The target was a tail protein from Thalassospira.

Its sequence: MALKSPLPYGTDKTLDKITVRRPLSGDLRGVKLTQLAELDTNVLFILLPRITMPAINESHVQQLDARDALAIMQEISVNFFTE

The site was a largely helical surface, with hydrophobic side chains flanked by charged ones. Against it lay an 86-residue minibinder.

The starting sequence: SKSEKELIKVRKKLRKKGRKKLKKILKKLGIYKEFKKTPKAGEFLENLYKKDPKKYKKFARSLRDLMLPQAKIMNKALDIIEKANQ

The binder's fourth helix ran across the site, from target Phe81 to Arg67, while residues from several binder helices surrounded target Leu33. The structures and binding effects described here, however plausible, are predictions rather than measurements. Every swap was in the binder, and each candidate was built on the best design so far.

The first candidate carried p.Arg64Lys/p.Gln70Glu in helix 4. Arg64 had rested on target Val78, while Gln70 had touched target Leu39 and hydrogen-bonded to the Ala37 backbone. Predicted binding showed a loss relative to the start. Lys64 shifted to target Phe81, and Glu70 lost the hydrogen bond, plausibly because glutamate lacks glutamine's amide donor.

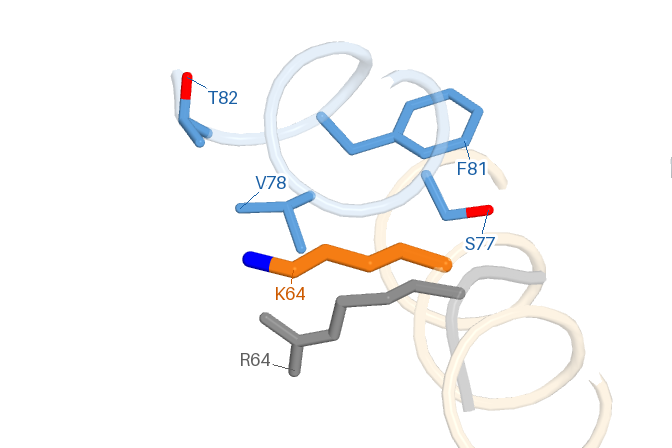
The p.Arg64Lys swap near target Val78 and Phe81, with the old side chain gray, the new one orange and target residues blue. Throughout, dashed lines are the polar contacts of just the one model drawn; the text follows the consensus of the predictions, so the two can differ.

Next came p.Ala71Ile, where the helix 4 alanine had touched only target Gln74. By the model's reckoning this was a stronger binder, and it became the best design so far. Isoleucine also reached target Leu39 and Met73, probably filling hydrophobic space that a methyl group had left empty.

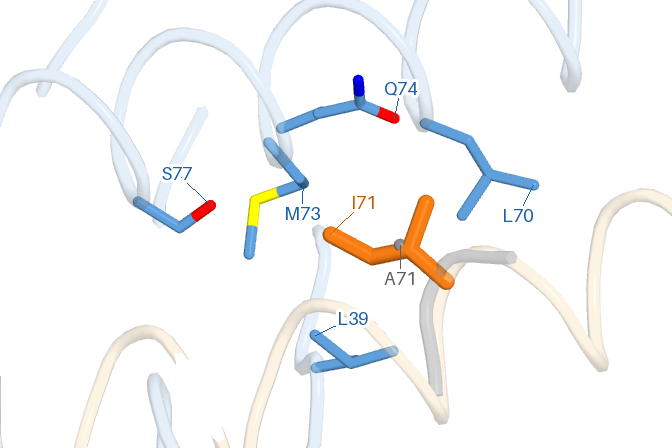
The p.Ala71Ile swap among target Leu39, Met73 and Gln74.

In p.Ile8Lys/p.Pro39Ser/p.Ile71Val, that isoleucine changed along with Ile8, which had no lasting target contact, and loop residue Pro39, whose backbone had bonded to that of target Leu33. Computed affinity was about unchanged, and the swaps were dropped. Ser39 kept the bond, and Val71 exchanged target Met73 for Leu70, suggesting that a smaller branched side chain could also serve.

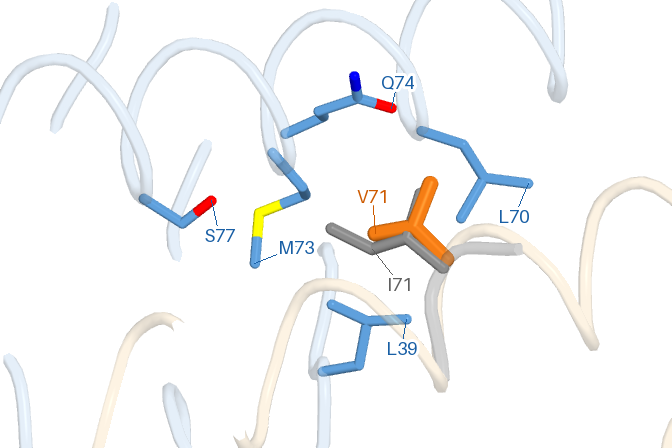
The p.Ile71Val swap among target Leu39, Leu70 and Met73.

The candidate p.Pro39Ser/p.Phe44Leu/p.Glu82Tyr altered the same proline, Phe44 beside target Leu33, and Glu82, salt-bridged to target Arg67. In the prediction it underperformed the best design so far. Leu44 still met target Leu33, but Ser39 lost its backbone bond. Tyr82 lay against target Arg67, which also lost its bridge to binder Asp79, so the missing charge pairing may have contributed.

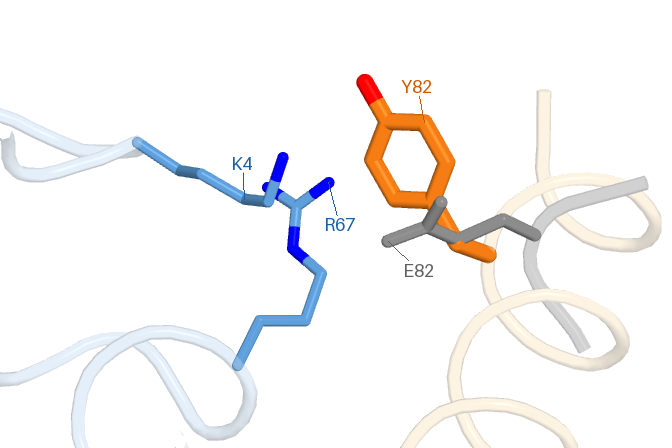
The p.Glu82Tyr swap with target Lys4 and Arg67.

Before p.Arg19Asn/p.Glu46Gly/p.Leu68Phe, Arg19 had formed a salt bridge with target Glu38, Glu46 had grazed target Ser25, and Leu68 had contacted target Gln74 and Val78. The modelled association was weaker. Asn19 hydrogen-bonded to target Glu38 and Phe68 kept the leucine's partners, but binder Pro39 lost its backbone bond. Glycine, being flexible, may have loosened helix 3.

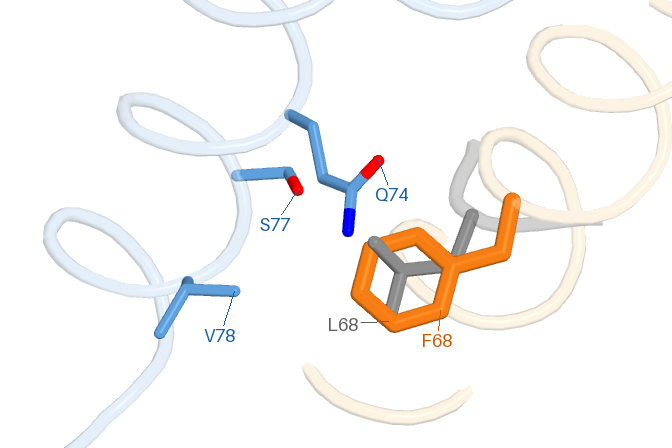
The p.Leu68Phe swap beside target Gln74 and Val78.

The pair p.Leu22Gln/p.Gln70Lys replaced a helix 1 leucine nestled against target Leu33, Thr34 and Ala37, and the glutamine bonded to target Ala37. The result was a large loss in predicted binding. Lys70 preserved the hydrogen bond, whereas Gln22 retained only target Thr34. A polar amide in this hydrophobic cluster was a likely cause, though neither swap was tested alone.

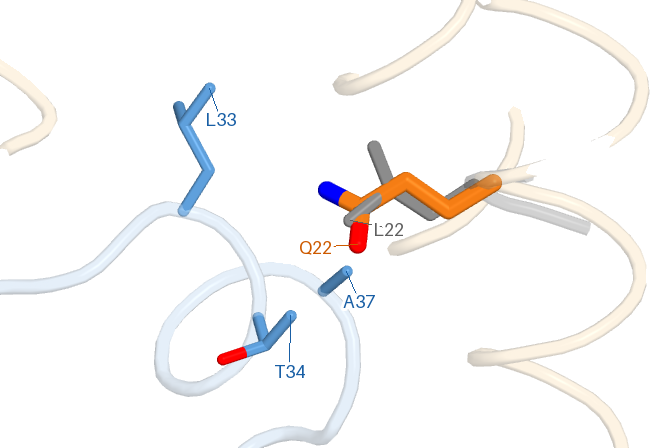
The p.Leu22Gln swap with target Leu33, Thr34 and Ala37.

With p.Gly18Val/p.Asn75Val/p.Glu82Trp, the Glu82 salt bridge was again involved; Gly18 had brushed target Ala37, and Asn75 target Arg67 and Leu70. The model rated this a weaker binder. Val18 reached target Ala37 and Glu38, but binder Leu22 lost target Leu33, and Trp82 scarcely met target Arg67. Those losses may have outweighed the added packing.

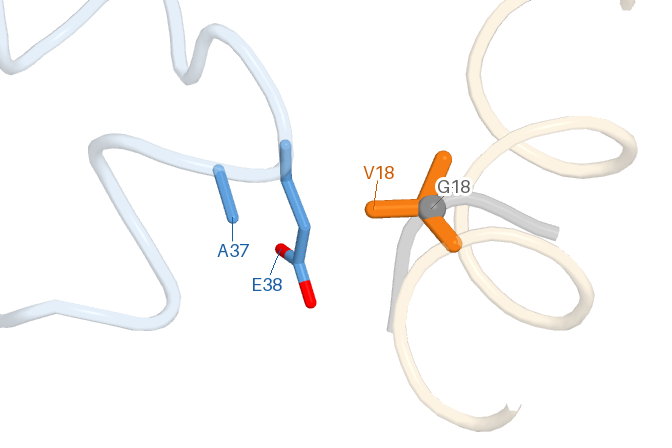
The p.Gly18Val swap beside target Ala37 and Glu38.

All of p.Leu63Phe/p.Leu68Glu/p.Glu82Trp fell in helix 4. Leu63 had skimmed target Leu33 and Leu36, Leu68 had covered target Gln74 and Val78, and Glu82 had paired with target Arg67. Predicted affinity turned out far lower. Phe63 settled against target Leu33, Leu36, Ala37 and Phe80, but Glu68 and Trp82 made only glancing contact. Placing a charge beside valine while removing a salt bridge probably proved costly.

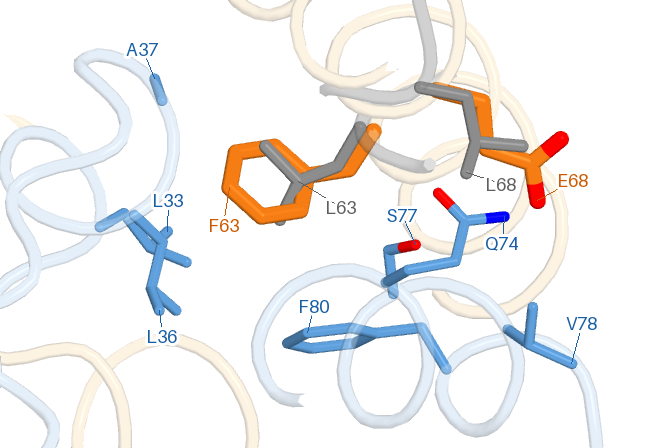
The p.Leu63Phe/p.Leu68Glu swaps with target Leu33, Leu36, Val78 and Phe80.

In p.Lys40Asp/p.Ala60Lys, the old loop lysine had lightly touched target Val31 and Lys32, and the helix 4 alanine had sat on target Phe81. The candidate was predicted to outperform the best design so far, and both swaps were kept. Asp40 met target Arg29 and hydrogen-bonded to the Gly30 backbone. Lys60 lay along target Phe80 and Phe81 and bonded to the Phe80 backbone, despite the like charge of target Arg22 nearby. Binder Gly42, Glu46 and Tyr56 gained polar links to target Leu28, Arg29 and Ser25, respectively. An acid plausibly suited this basic target loop better than lysine, but either swap could have driven the gain.

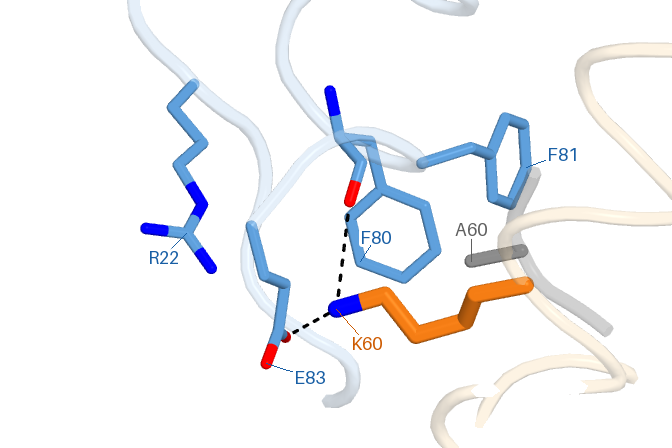
The p.Ala60Lys swap near target Arg22, Phe80 and Phe81.

Helix 1 then received p.Lys13Tyr/p.Lys17Arg/p.Arg19Gln. Only Arg19 had engaged the target steadily, at Glu38. Computed binding was stronger, and all three swaps were carried forward. Gln19 replaced the salt bridge with a hydrogen bond, Tyr13 and Arg17 made no lasting contact, and binder Asn75 gained a hydrogen bond to target Arg67. The contacts did not clearly explain the improvement.

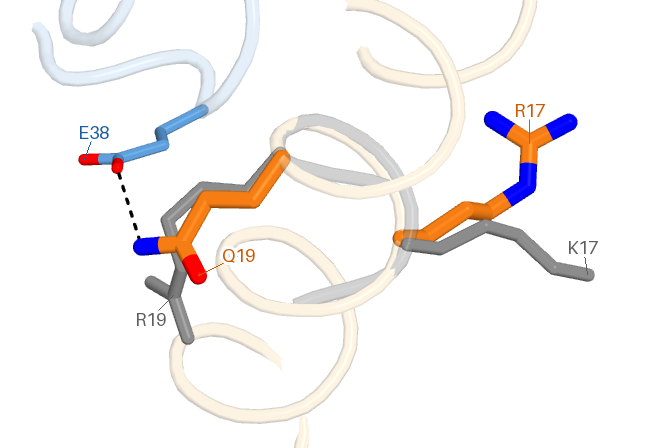
The p.Lys17Arg/p.Arg19Gln swaps with target Glu38.

The swaps p.Leu45Ile/p.Leu63Phe/p.Asp79Phe changed residues that had contacted target Phe80, Phe81 and Arg67, respectively. Binding, as modelled, showed a loss. Ile45 kept its partner and Phe63 broadened its hydrophobic contacts, but target Arg67 lost its salt bridge to position 79 and its hydrogen bonding to binder Asn75. Extra packing apparently could not repay the polar losses.

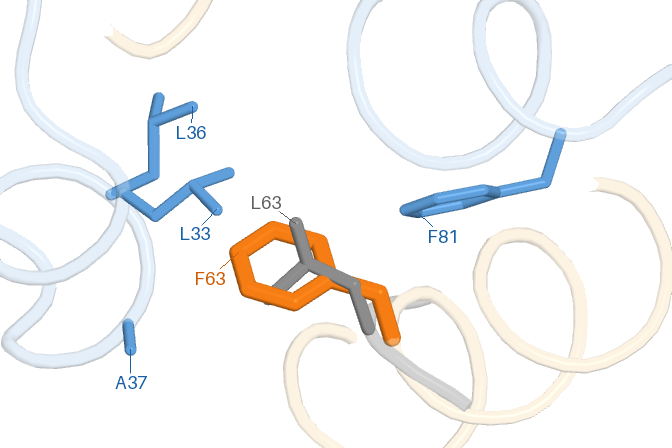
The p.Leu63Phe swap among target Leu33, Leu36, Ala37 and Phe81.

Before p.Arg15His/p.Ile71Tyr/p.Met74Tyr, Arg15 had leaned on target Glu38, Ile71 on target Leu39, Met73 and Gln74, and Met74 on target Leu70. The model judged the candidate a weaker binder. His15 hydrogen-bonded to target Glu38 as binder Gln19 let go of it. Tyr71 lost target Leu39 and Met73, although Tyr74 picked up the former. The neighbouring rings may have been too bulky.

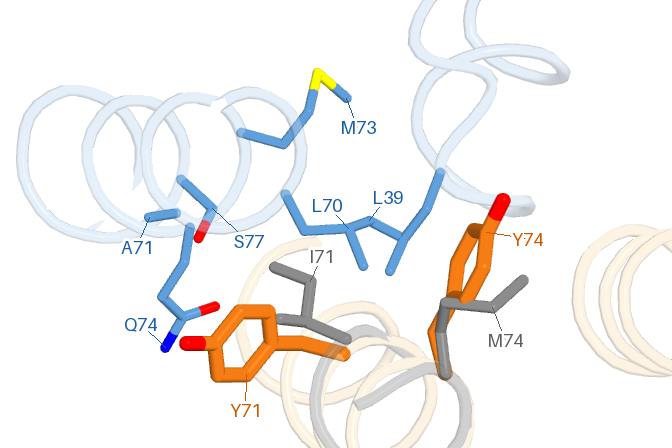
The p.Ile71Tyr/p.Met74Tyr swaps near target Leu39, Leu70 and Gln74.

The single swap p.Arg15Lys revisited the helix 1 arginine beside target Glu38. Predicted affinity stayed about the same, and arginine was retained. Lysine made the same contact, as might be expected of another long, positive side chain.

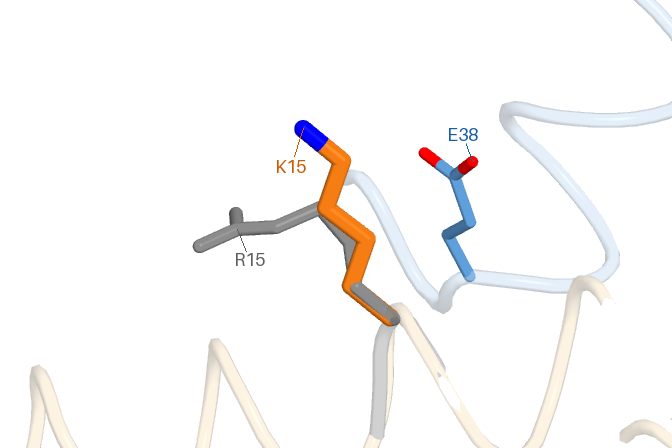
The p.Arg15Lys swap beside target Glu38.

For p.Leu45Phe/p.Arg61Lys/p.Leu66Phe, Leu45 had rested on target Phe80, Arg61 had grazed target Phe81, and Leu66 had met target Ala37. The candidate underperformed in the calculation. Phe45 added target Leu28 and Leu33, Lys61 had no steady partner, and Phe66 kept the leucine's contact. Binder Ala41 and Tyr56 lost target Lys32 and Ser25, respectively, perhaps because the larger rings displaced their surroundings.

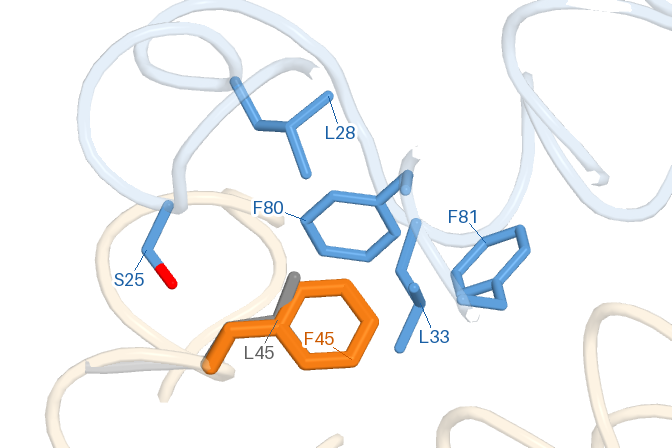
The p.Leu45Phe swap among target Leu28, Leu33 and Phe80.

In p.Ala41Val/p.Phe59Met/p.Asp79Ile, the helix 3 alanine had fitted against target Val31, Lys32 and Leu33, Phe59 against target Leu33, and Asp79 had bridged to target Arg67. The predicted hold on the target was weaker. Val41 reached further, but neighbouring Gly42 lost its backbone bond, Met59 hardly touched target Leu33, and Ile79 could form no salt bridge. Any of these might have been responsible.

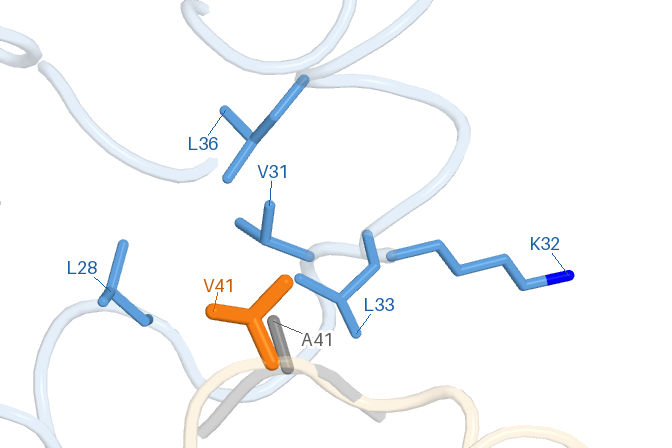
The p.Ala41Val swap near target Leu28, Val31 and Leu33.

The swap p.Gln19Lys replaced the glutamine hydrogen-bonded to target Glu38. Computed binding was on a par with the best design so far, which kept glutamine. Lys19 only brushed that glutamate, suggesting that the hydrogen bond was dispensable.

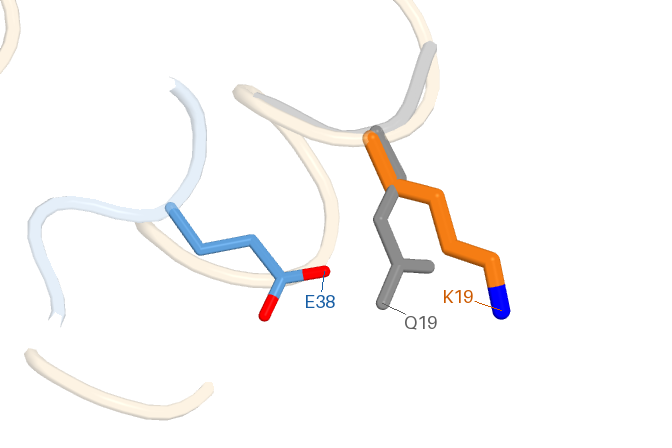
The p.Gln19Lys swap beside target Glu38.

With p.Gln70Val, the residue touching target Leu39 and bonded to the Ala37 backbone was changed alone. By the model's estimate, this was a weaker binder. Valine still met target Leu39 but lost the hydrogen bond, and binder Gln19 parted from target Glu38. Position 70 seemed to need a donor long enough to reach the backbone.

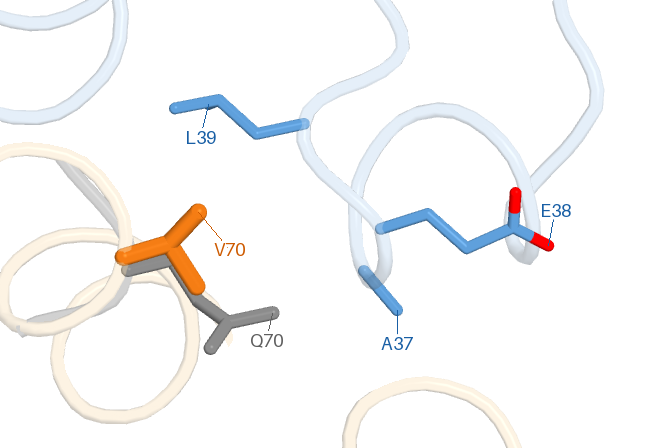
The p.Gln70Val swap with target Ala37, Glu38 and Leu39.

The best design overall carried p.Lys13Tyr/p.Lys17Arg/p.Arg19Gln/p.Lys40Asp/p.Ala60Lys/p.Ala71Ile. It was predicted to bind far better than the start, with a confidently modelled interface.

Its sequence: SKSEKELIKVRKYLRKRGQKKLKKILKKLGIYKEFKKTPDAGEFLENLYKKDPKKYKKFKRSLRDLMLPQIKIMNKALDIIEKANQ

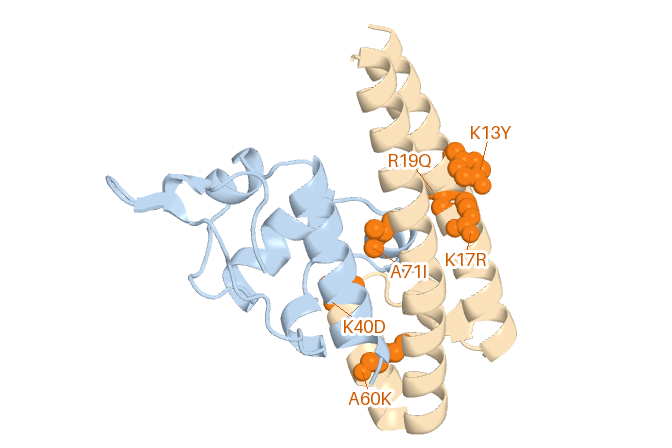
The final complex, with the target pale blue, the binder pale orange and side chains that differ from the start as orange spheres.

The predictions favored a hydrophobic centre with polar anchors around it. The clearest gain came from a branched aliphatic residue at binder position 71, facing target Leu39 and Met73. Binder Leu22, Phe35, Ala41, Phe44 and Phe59 enclosed target Leu33, while Gln70 supplied a hydrogen bond to the target backbone. At the edges, the predictions favored binder Asp40 and Lys60 together, engaging the target's Arg29 loop and Phe80, and acids at binder positions 79 and 82 opposite target Arg67. Binder positions 15 and 19 both tolerated lysine.

The changes to avoid, mostly inferred from combined swaps, were a polar residue at binder position 22, an acid at 68, loss of the donor at 70, and hydrophobic replacements for the acids facing target Arg67. Aromatic swaps within the interface often added contacts, yet no candidate carrying one was predicted to bind better.